The surface this binder covers is a stretch of β-strands and neighboring loops on a peptide methionine sulfoxide reductase from Arenibacter. Aromatic, polar and charged side chains lie along the strands, and the adjoining loops include glycines and a few aliphatic residues. The binder is a nanobody, numbered sequentially along its chain rather than by an antibody scheme. All structures and effects on binding described here are computed, not measured.

The target sequence is: MEAFLKKLQLLPVGYTRVIFNHKVYGLTRSNFNKGKSFKVYAQELGGNNFISFNYYTIHGKGALKPCEMPLQKVTYFIENIIIQGTVL

The starting nanobody is: QVQLQESGGGLVQAGGSLRLSCAASGRTSGIPMQGWFRQAPGKEREFVAAIQRILGITNYADSVKGRFTISRDNAKNTVYLQMNSLKPEDTAVYYCAADVRLSRIRYDFYWGQGTQVTVSS

Here is the predicted structure of the unmutated complex.
Amino acid sequence: MEAFLKKLQLLPVGYTRVIFNHKVYGLTRSNFNKGKSFKVYAQELGGNNFISFNYYTIHGKGALKPCEMPLQKVTYFIENIIIQGTVL
Amino acid sequence: QVQLQESGGGLVQAGGSLRLSCAASGRTSGIPMQGWFRQAPGKEREFVAAIQRILGITNYADSVKGRFTISRDNAKNTVYLQMNSLKPEDTAVYYCAADVRLSRIRYDFYWGQGTQVTVSS
């Protein structure tokens, strides 16, 4: 399992505060497609950067779909966040 | 230091509507996120909806999409949850939650006391 998928498993539905590159982000995860798919949106708190993507499960296989941003931006962000606190 | 006050809960028949409000008060440098969670008897607390301040991005639990709408009045530091097409399964205590900026680098989570929503069949 890639480091990306391992980190994703730590992000529950709801709101999680994370740190990336010494900056704090507010991250939300929402499920859809009966929990088989989800959307992640993270906004830099006090700044303008953000991360947005969907993760789909299609025929038992996952597909990462960034929202108008490079794939590497999304994967690098998720692989390198430090989870600070979660509101369940 | 920061207080969240819910209002708008009550008893309603299935198919009806309610609008919850959550007003934030107290000293703050900003509230990047406000949202709603709920807890039914015998169940874990679950996420319902959240709104992020900067772009107004909203997120919803799958079970409420298309029925519930979260919105924010930034001038009043208040968020609303419009709940339409209510079902008995929506019966729960609804909690307002916020991620609050207390200083340049310090953020804390705050919760309201909860408001009961009861949907009769």

Introducing Ile57Val into the binder's CDR2 is predicted to leave binding to the target about intact. Valine is one carbon smaller than isoleucine and still rests against the target's Tyr41, so the extra carbon seems to contribute little. The starting sequence remains the best design so far.

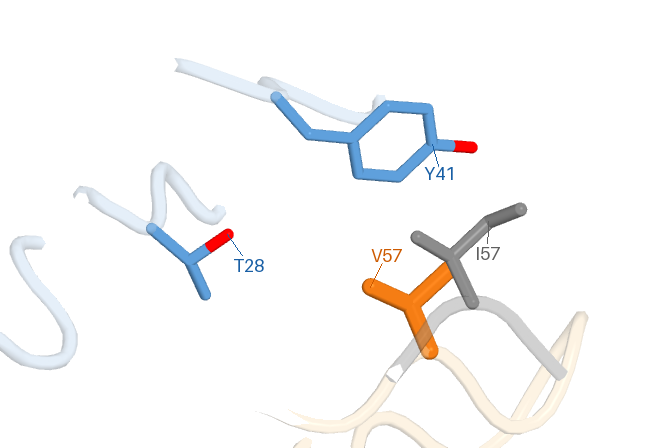
Ile57Val beside the target's Thr28 and Tyr41, with the old side chain in gray, the new one in orange and target residues in blue. Here and below, any dashes link polar atoms that lie close in one sampled model; only those that persist from model to model count as bonds in the text.

Under Pro32Ala + Gln52Phe, predicted affinity for the target goes up sharply. In CDR1, alanine keeps proline's contact with the target's Leu45. In CDR2, glutamine only grazes the target, whereas phenylalanine spreads across its Tyr15, Gly26, Thr28, Tyr41, Gln43 and Leu45. Glycine has no side chain, so Gly26 plausibly leaves a hollow that a flat ring can fill. The gain comes despite lost hydrogen bonds to the target's Ser30 and Asn31, though this variant cannot apportion it between the edits. Both are carried forward in the best design so far.

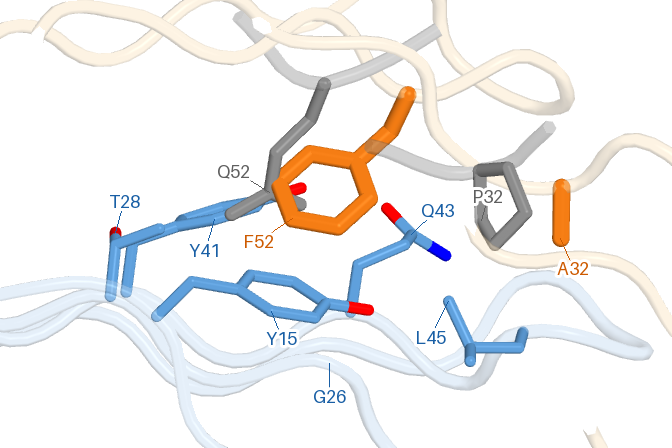
Pro32Ala + Gln52Phe with the target's Tyr15, Gly26, Thr28, Tyr41, Gln43 and Leu45.

Phe52Thr probably impairs binding severely, according to the prediction. Threonine only brushes the target's Gln43, the ring's other contacts vanish, and the binder shifts its pose. Because the binder's Ala32 is still present, this variant isolates the importance of the ring, whose space a short side chain apparently cannot fill. Phenylalanine stays.

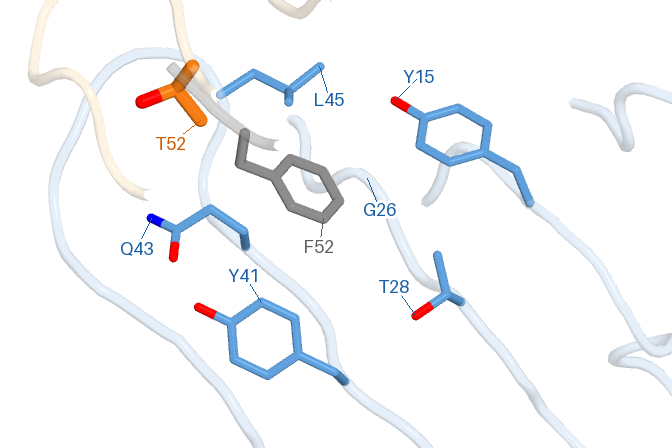
Phe52Thr among the target's Tyr15, Gly26, Thr28, Tyr41, Gln43 and Leu45.

Following Leu55Gly + Asp99Glu, the modelled complex is less stable. Glycine gives up the contacts that leucine makes from CDR2 with the target's Gln43 and Phe50. In CDR3, glutamate preserves aspartate's hydrogen bond to the target's Tyr15 and its salt bridge with Arg17, but on a longer side chain that also reaches Leu45. Either the missing leucine or the added length could be responsible, and neither edit is kept.

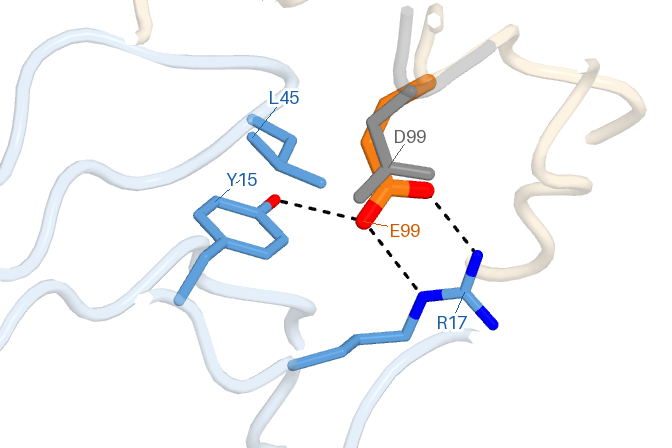
Asp99Glu with the target's Tyr15, Arg17 and Leu45.

Leu55Ile yields a binder that is expected to grip the target less firmly than the best design so far. Isoleucine still meets the target's Gln43 but misses Phe50, and the binder's Phe52 loses touch with the target's Gly26 and Thr28. The two isomers are similarly hydrophobic, so shape is the likely issue: isoleucine branches closer to the backbone. Leucine is retained.

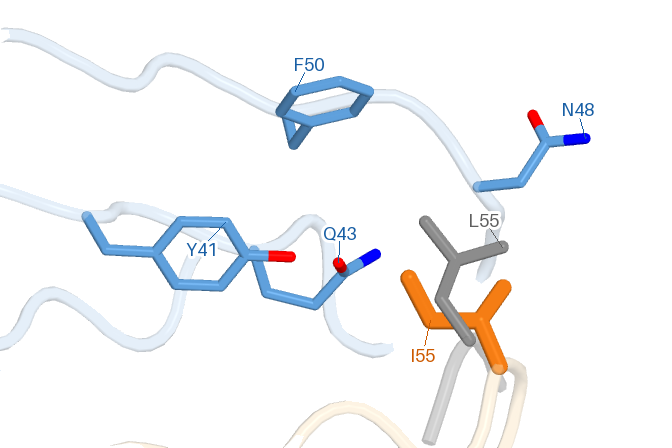
Leu55Ile near the target's Tyr41, Gln43, Asn48 and Phe50.

In the Phe52Tyr + Ile57Leu variant, the predicted bond with the target is about as strong as in the best design so far. Tyrosine keeps the contacts with the target's Tyr41, Gln43 and Leu45 but not those with Tyr15, Gly26 and Thr28, and the new leucine only skims Tyr41. Meanwhile the binder's Asn59 gains a hydrogen bond to the target's Lys39. Another aromatic ring thus seems acceptable at position 52, at least in this pairing, but neither edit is adopted.

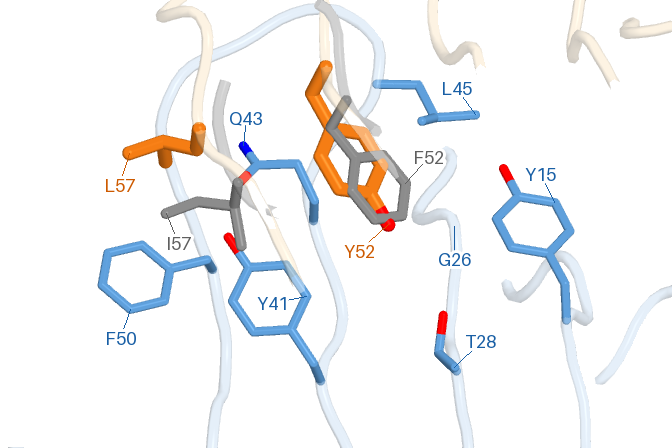
Phe52Tyr + Ile57Leu with the target's Tyr15, Gly26, Thr28, Tyr41, Gln43, Leu45 and Phe50.

Introducing Asn59Ile should, by prediction, leave binding essentially unchanged. At this CDR2 position both side chains lie against the target's Thr28 and Tyr41. Trading an amide for a hydrocarbon of similar size appears to matter little here, and asparagine stays.

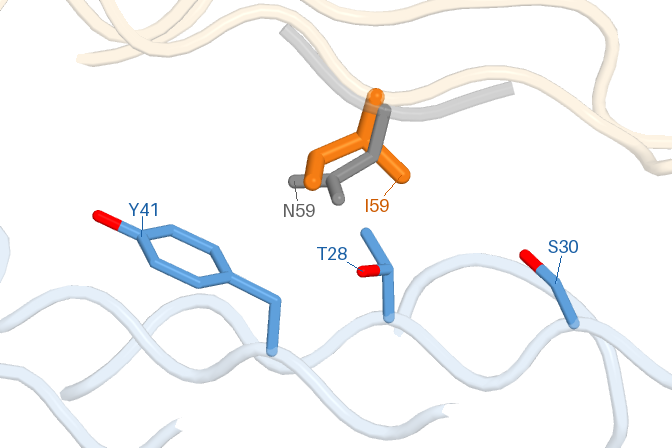
Asn59Ile beside the target's Thr28, Ser30 and Tyr41.

Under Ile57Thr, computed affinity goes up. Threonine remains against the target's Tyr41 and adds a hydrogen bond to it. Valine has nearly the same shape and made no difference in the starting design, which points to the hydroxyl as the useful feature, although the two were tried in different backgrounds. Some contacts are lost elsewhere, including a hydrogen bond from the backbone of the binder's Tyr60 to the target's Ser30. Thr57 joins Ala32 and Phe52 in the best design so far.

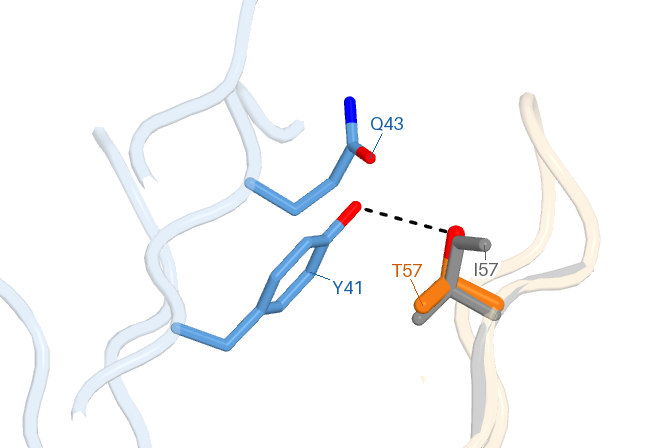
Ile57Thr with the target's Tyr41 and Gln43.

Leu55Tyr + Phe109Tyr probably makes little difference to predicted binding. Tyr55 preserves leucine's contacts with the target's Gln43, Asn48 and Phe50 and adds a hydrogen bond to the Asn48 backbone. In CDR3, Tyr109 stays on the target's Tyr15, trades Val87 for Thr86 and Leu88, and hydrogen bonds to Arg17. The new bonds may only repay the cost of taking polar groups out of water, or be offset by the binder's Ile54 leaving the target's Gly46 and Gly47. The pair is not carried forward.

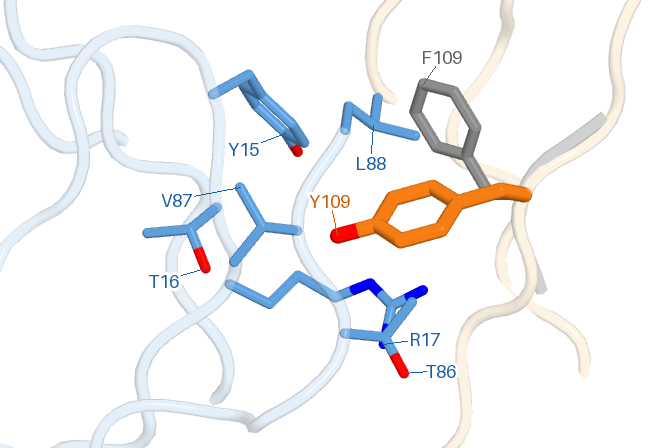
Phe109Tyr with the target's Tyr15, Arg17, Thr86, Val87 and Leu88.

Following Leu55Ile, now made alongside Thr57, the complex is predicted to be less stable. Isoleucine touches the target's Gln43 and Asn48 but again misses Phe50, while the binder's Phe52 comes away from the target's Tyr15 and Gly26. New hydrogen bonds to the target's Gln43 and Lys39 do not compensate. Seeing this in both backgrounds suggests that position 55 needs to reach Phe50, as leucine and tyrosine do, so leucine stays.

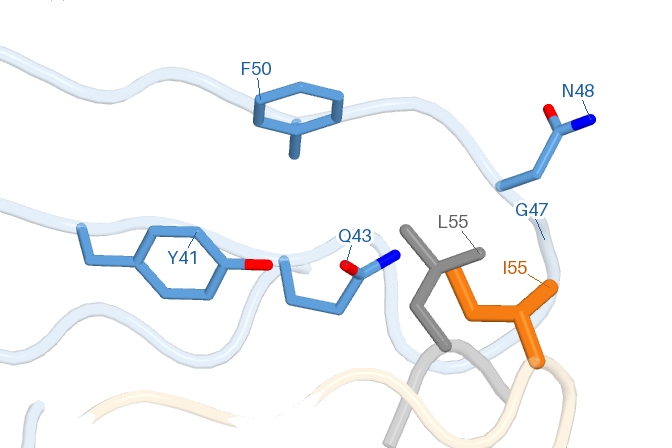
Leu55Ile among the target's Tyr41, Gln43, Gly47, Asn48 and Phe50.

Gly30Ser + Arg101Glu yields a binder modelled to grip the target about as firmly as the best design so far. Position 30 in CDR1 makes no lasting contact with either residue. In CDR3, arginine just grazes the target's Gly46, and glutamate loses even that. The charge reversal is presumably tolerated because it lies at the margin of the interface. Neither edit is kept.

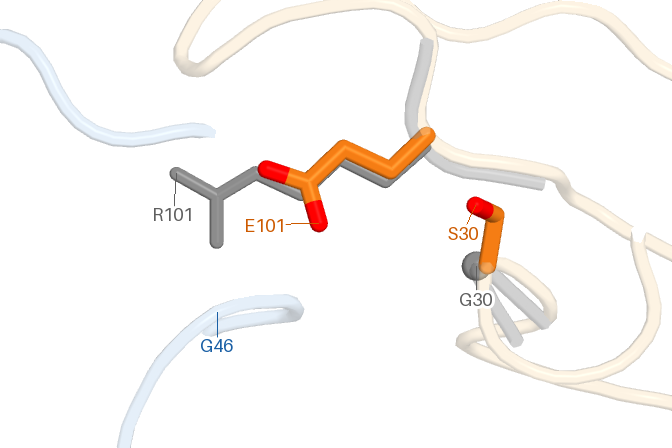
Gly30Ser + Arg101Glu, with the target's Gly46.

In the Asp99Ile variant, the computed bond with the target is far weaker than in the best design so far. Aspartate hydrogen bonds to the target's Tyr15 and pairs with the positive charge of Arg17, and isoleucine can do neither. The prediction settles on no reliable binding arrangement, so there are no new contacts to inspect. As a lone edit, this is good evidence that the carboxylate anchors CDR3, and aspartate is retained.

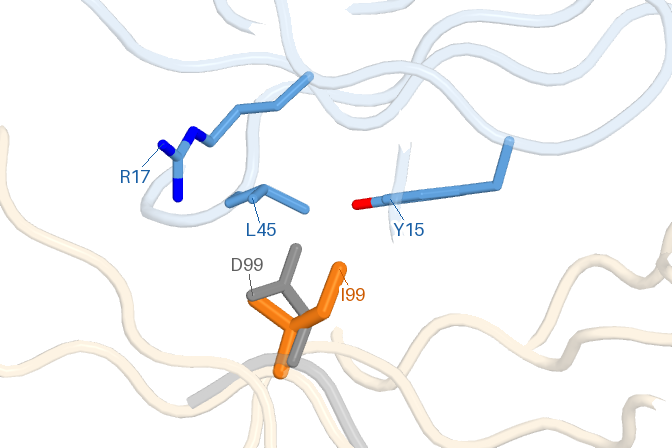
Asp99Ile with the target's Tyr15, Arg17 and Leu45.

Introducing Phe52Leu + Asp99Tyr is expected to lower binding greatly. Leucine removes the flat ring over the target's Gly26, while tyrosine puts a bulky, neutral group where the acid faced its Arg17. Again the binder cannot be placed with any certainty. Both positions are already known to be sensitive, so the loss cannot be assigned to one, and both edits are dropped.

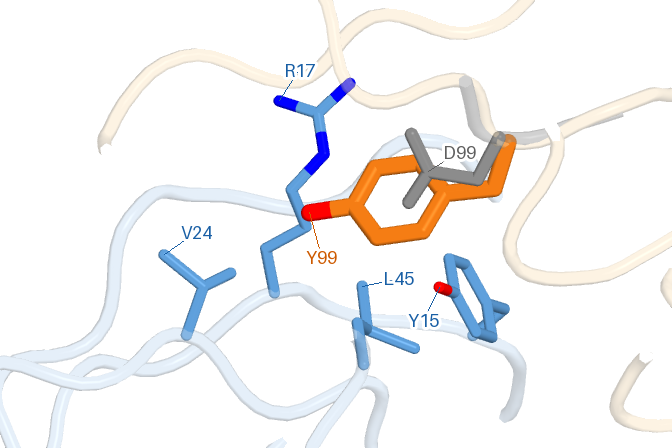
Asp99Tyr, with the variant laid onto the earlier design's pose, near the target's Tyr15, Arg17, Val24 and Leu45.

Under Asp99Val + Arg101Tyr, predicted affinity falls steeply. Valine makes only glancing contact with the target's Tyr15 and Leu45, with no hydrogen bond or salt bridge, and the backbone of the binder's Tyr107 loses its hydrogen bond to the target's Arg17. Tyr101 gains contacts with the target's Val24, Leu45 and Gly46, but these do not rescue the design. Given the result with Asp99Ile, the missing carboxylate is the likelier cause. The best design so far is unchanged.

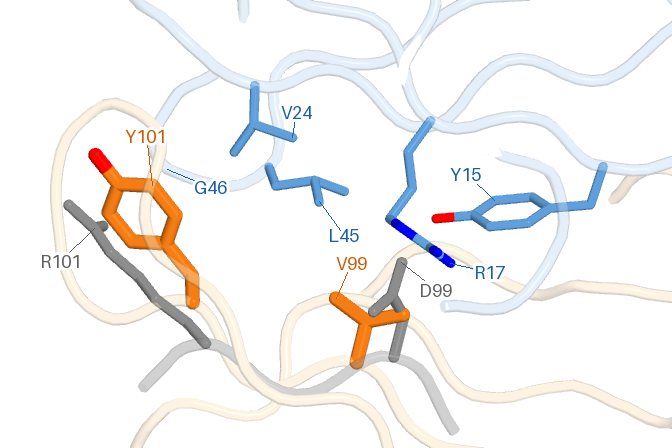
Asp99Val + Arg101Tyr with the target's Tyr15, Arg17, Val24, Leu45 and Gly46.

Phe52Asn + Asp108Ile probably impairs binding heavily, judging by the prediction. Asparagine reaches only the target's Gln43, abandoning Tyr15, Gly26, Tyr41 and Leu45. Position 108 in CDR3 hardly meets the target's Arg17 before or after. The resemblance to Phe52Thr implicates the lost ring, although a cost from removing an acid near Arg17 cannot be excluded. Neither edit is adopted.

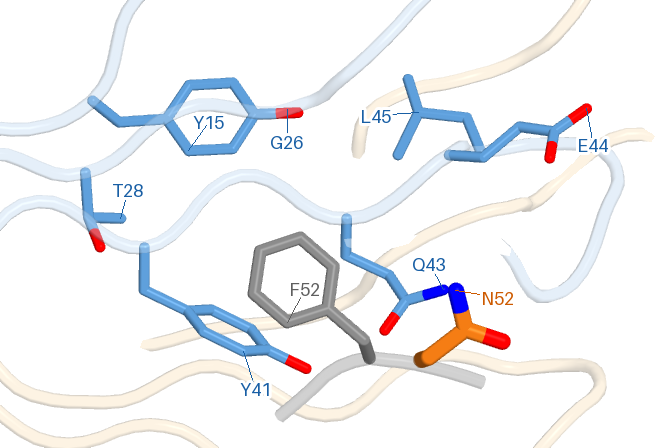
Phe52Asn among the target's Tyr15, Gly26, Thr28, Tyr41, Gln43 and Leu45.

Following Ile54Ser, the modelled complex is about equally stable. From CDR2, isoleucine leans on the target loop formed by Gly46, Gly47 and Asn48. Serine instead touches the target's Gln43 and hydrogen bonds to Asn48 and the Gly47 backbone. Polar bonds seem to substitute evenly for nonpolar contact along this loop, and isoleucine stays.

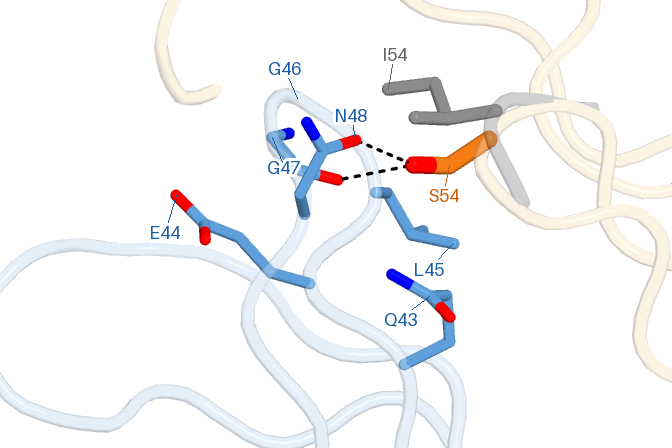
Ile54Ser with the target's Gln43, Gly46, Gly47 and Asn48.

Ile105Asp yields a binder whose predicted grip is much the same as that of the best design so far. This CDR3 isoleucine only skims the target's His22 and Val24, and aspartate only skims Val24. With so little contact, there is probably little to lose by adding a charge. The edit is not kept.

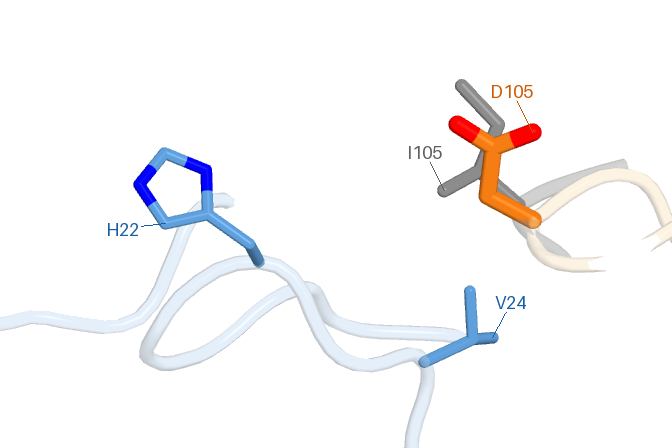
Ile105Asp near the target's His22 and Val24.

In the Ile54Lys + Asn59Ile variant, the bond with the target is computed to be about as strong as in the best design so far. Lysine retains only Gly47 among isoleucine's contacts with the target loop. Ile59 still lies against the target's Thr28 and Tyr41 but gives up the hydrogen bond that asparagine makes to Thr28 in this background. Both positions again appear permissive, and neither edit is carried forward.

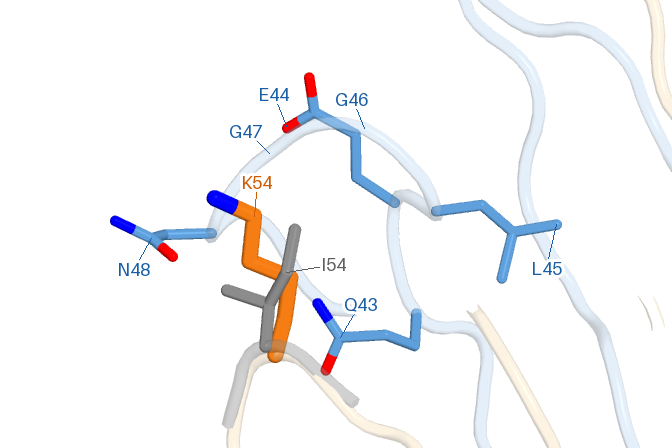
Ile54Lys with the target's Gln43, Gly46, Gly47 and Asn48.

The best design overall carries Pro32Ala + Gln52Phe + Ile57Thr. It is predicted to bind far better than the starting nanobody, and its interface is modelled with confidence.

Its sequence is: QVQLQESGGGLVQAGGSLRLSCAASGRTSGIAMQGWFRQAPGKEREFVAAIFRILGTTNYADSVKGRFTISRDNAKNTVYLQMNSLKPEDTAVYYCAADVRLSRIRYDFYWGQGTQVTVSS

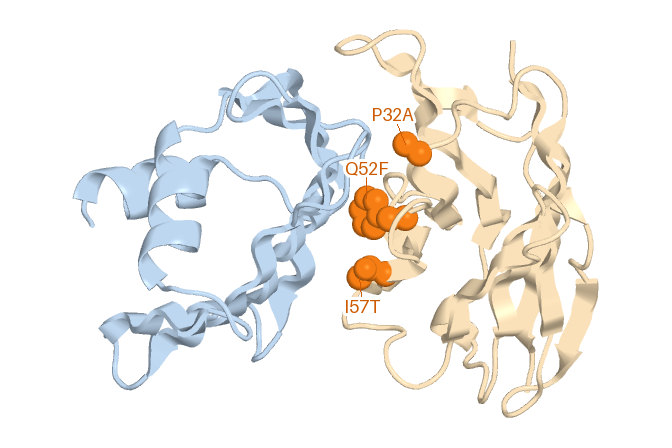
The whole final complex, with the target in pale blue, the binder in pale orange and the side chains that differ from the start as orange spheres.

What the predictions favor against this target is an aromatic anchor paired with an acidic one. Binder position 52 should supply a ring, with phenylalanine covering the patch formed by the target's Tyr15, Gly26, Tyr41, Gln43 and Leu45, and tyrosine tolerated in the one pairing tried. Position 99 should supply a carboxylate for the target's Tyr15 and Arg17. Aspartate is the supported choice, since glutamate appears only in a variant predicted to bind more weakly.

Around these anchors, the predictions favor threonine at binder position 57 to hydrogen bond with the target's Tyr41, and a side chain such as leucine at 55 that reaches the target's Phe50. The binder's Tyr107 and Phe109, together with the framework residues Phe37, Phe47 and Trp111, extend the interface, though none is tested on its own. Positions 54, 59 and 105 accept quite different chemistry without predicted gain, as do 30 and 101 when changed together.

The changes to avoid are small polar residues at binder position 52, uncharged hydrophobic ones at 99 and isoleucine at 55. Extra hydrogen bonds or contacts at the edges do not reliably improve predicted binding, and they do not make up for losing either anchor.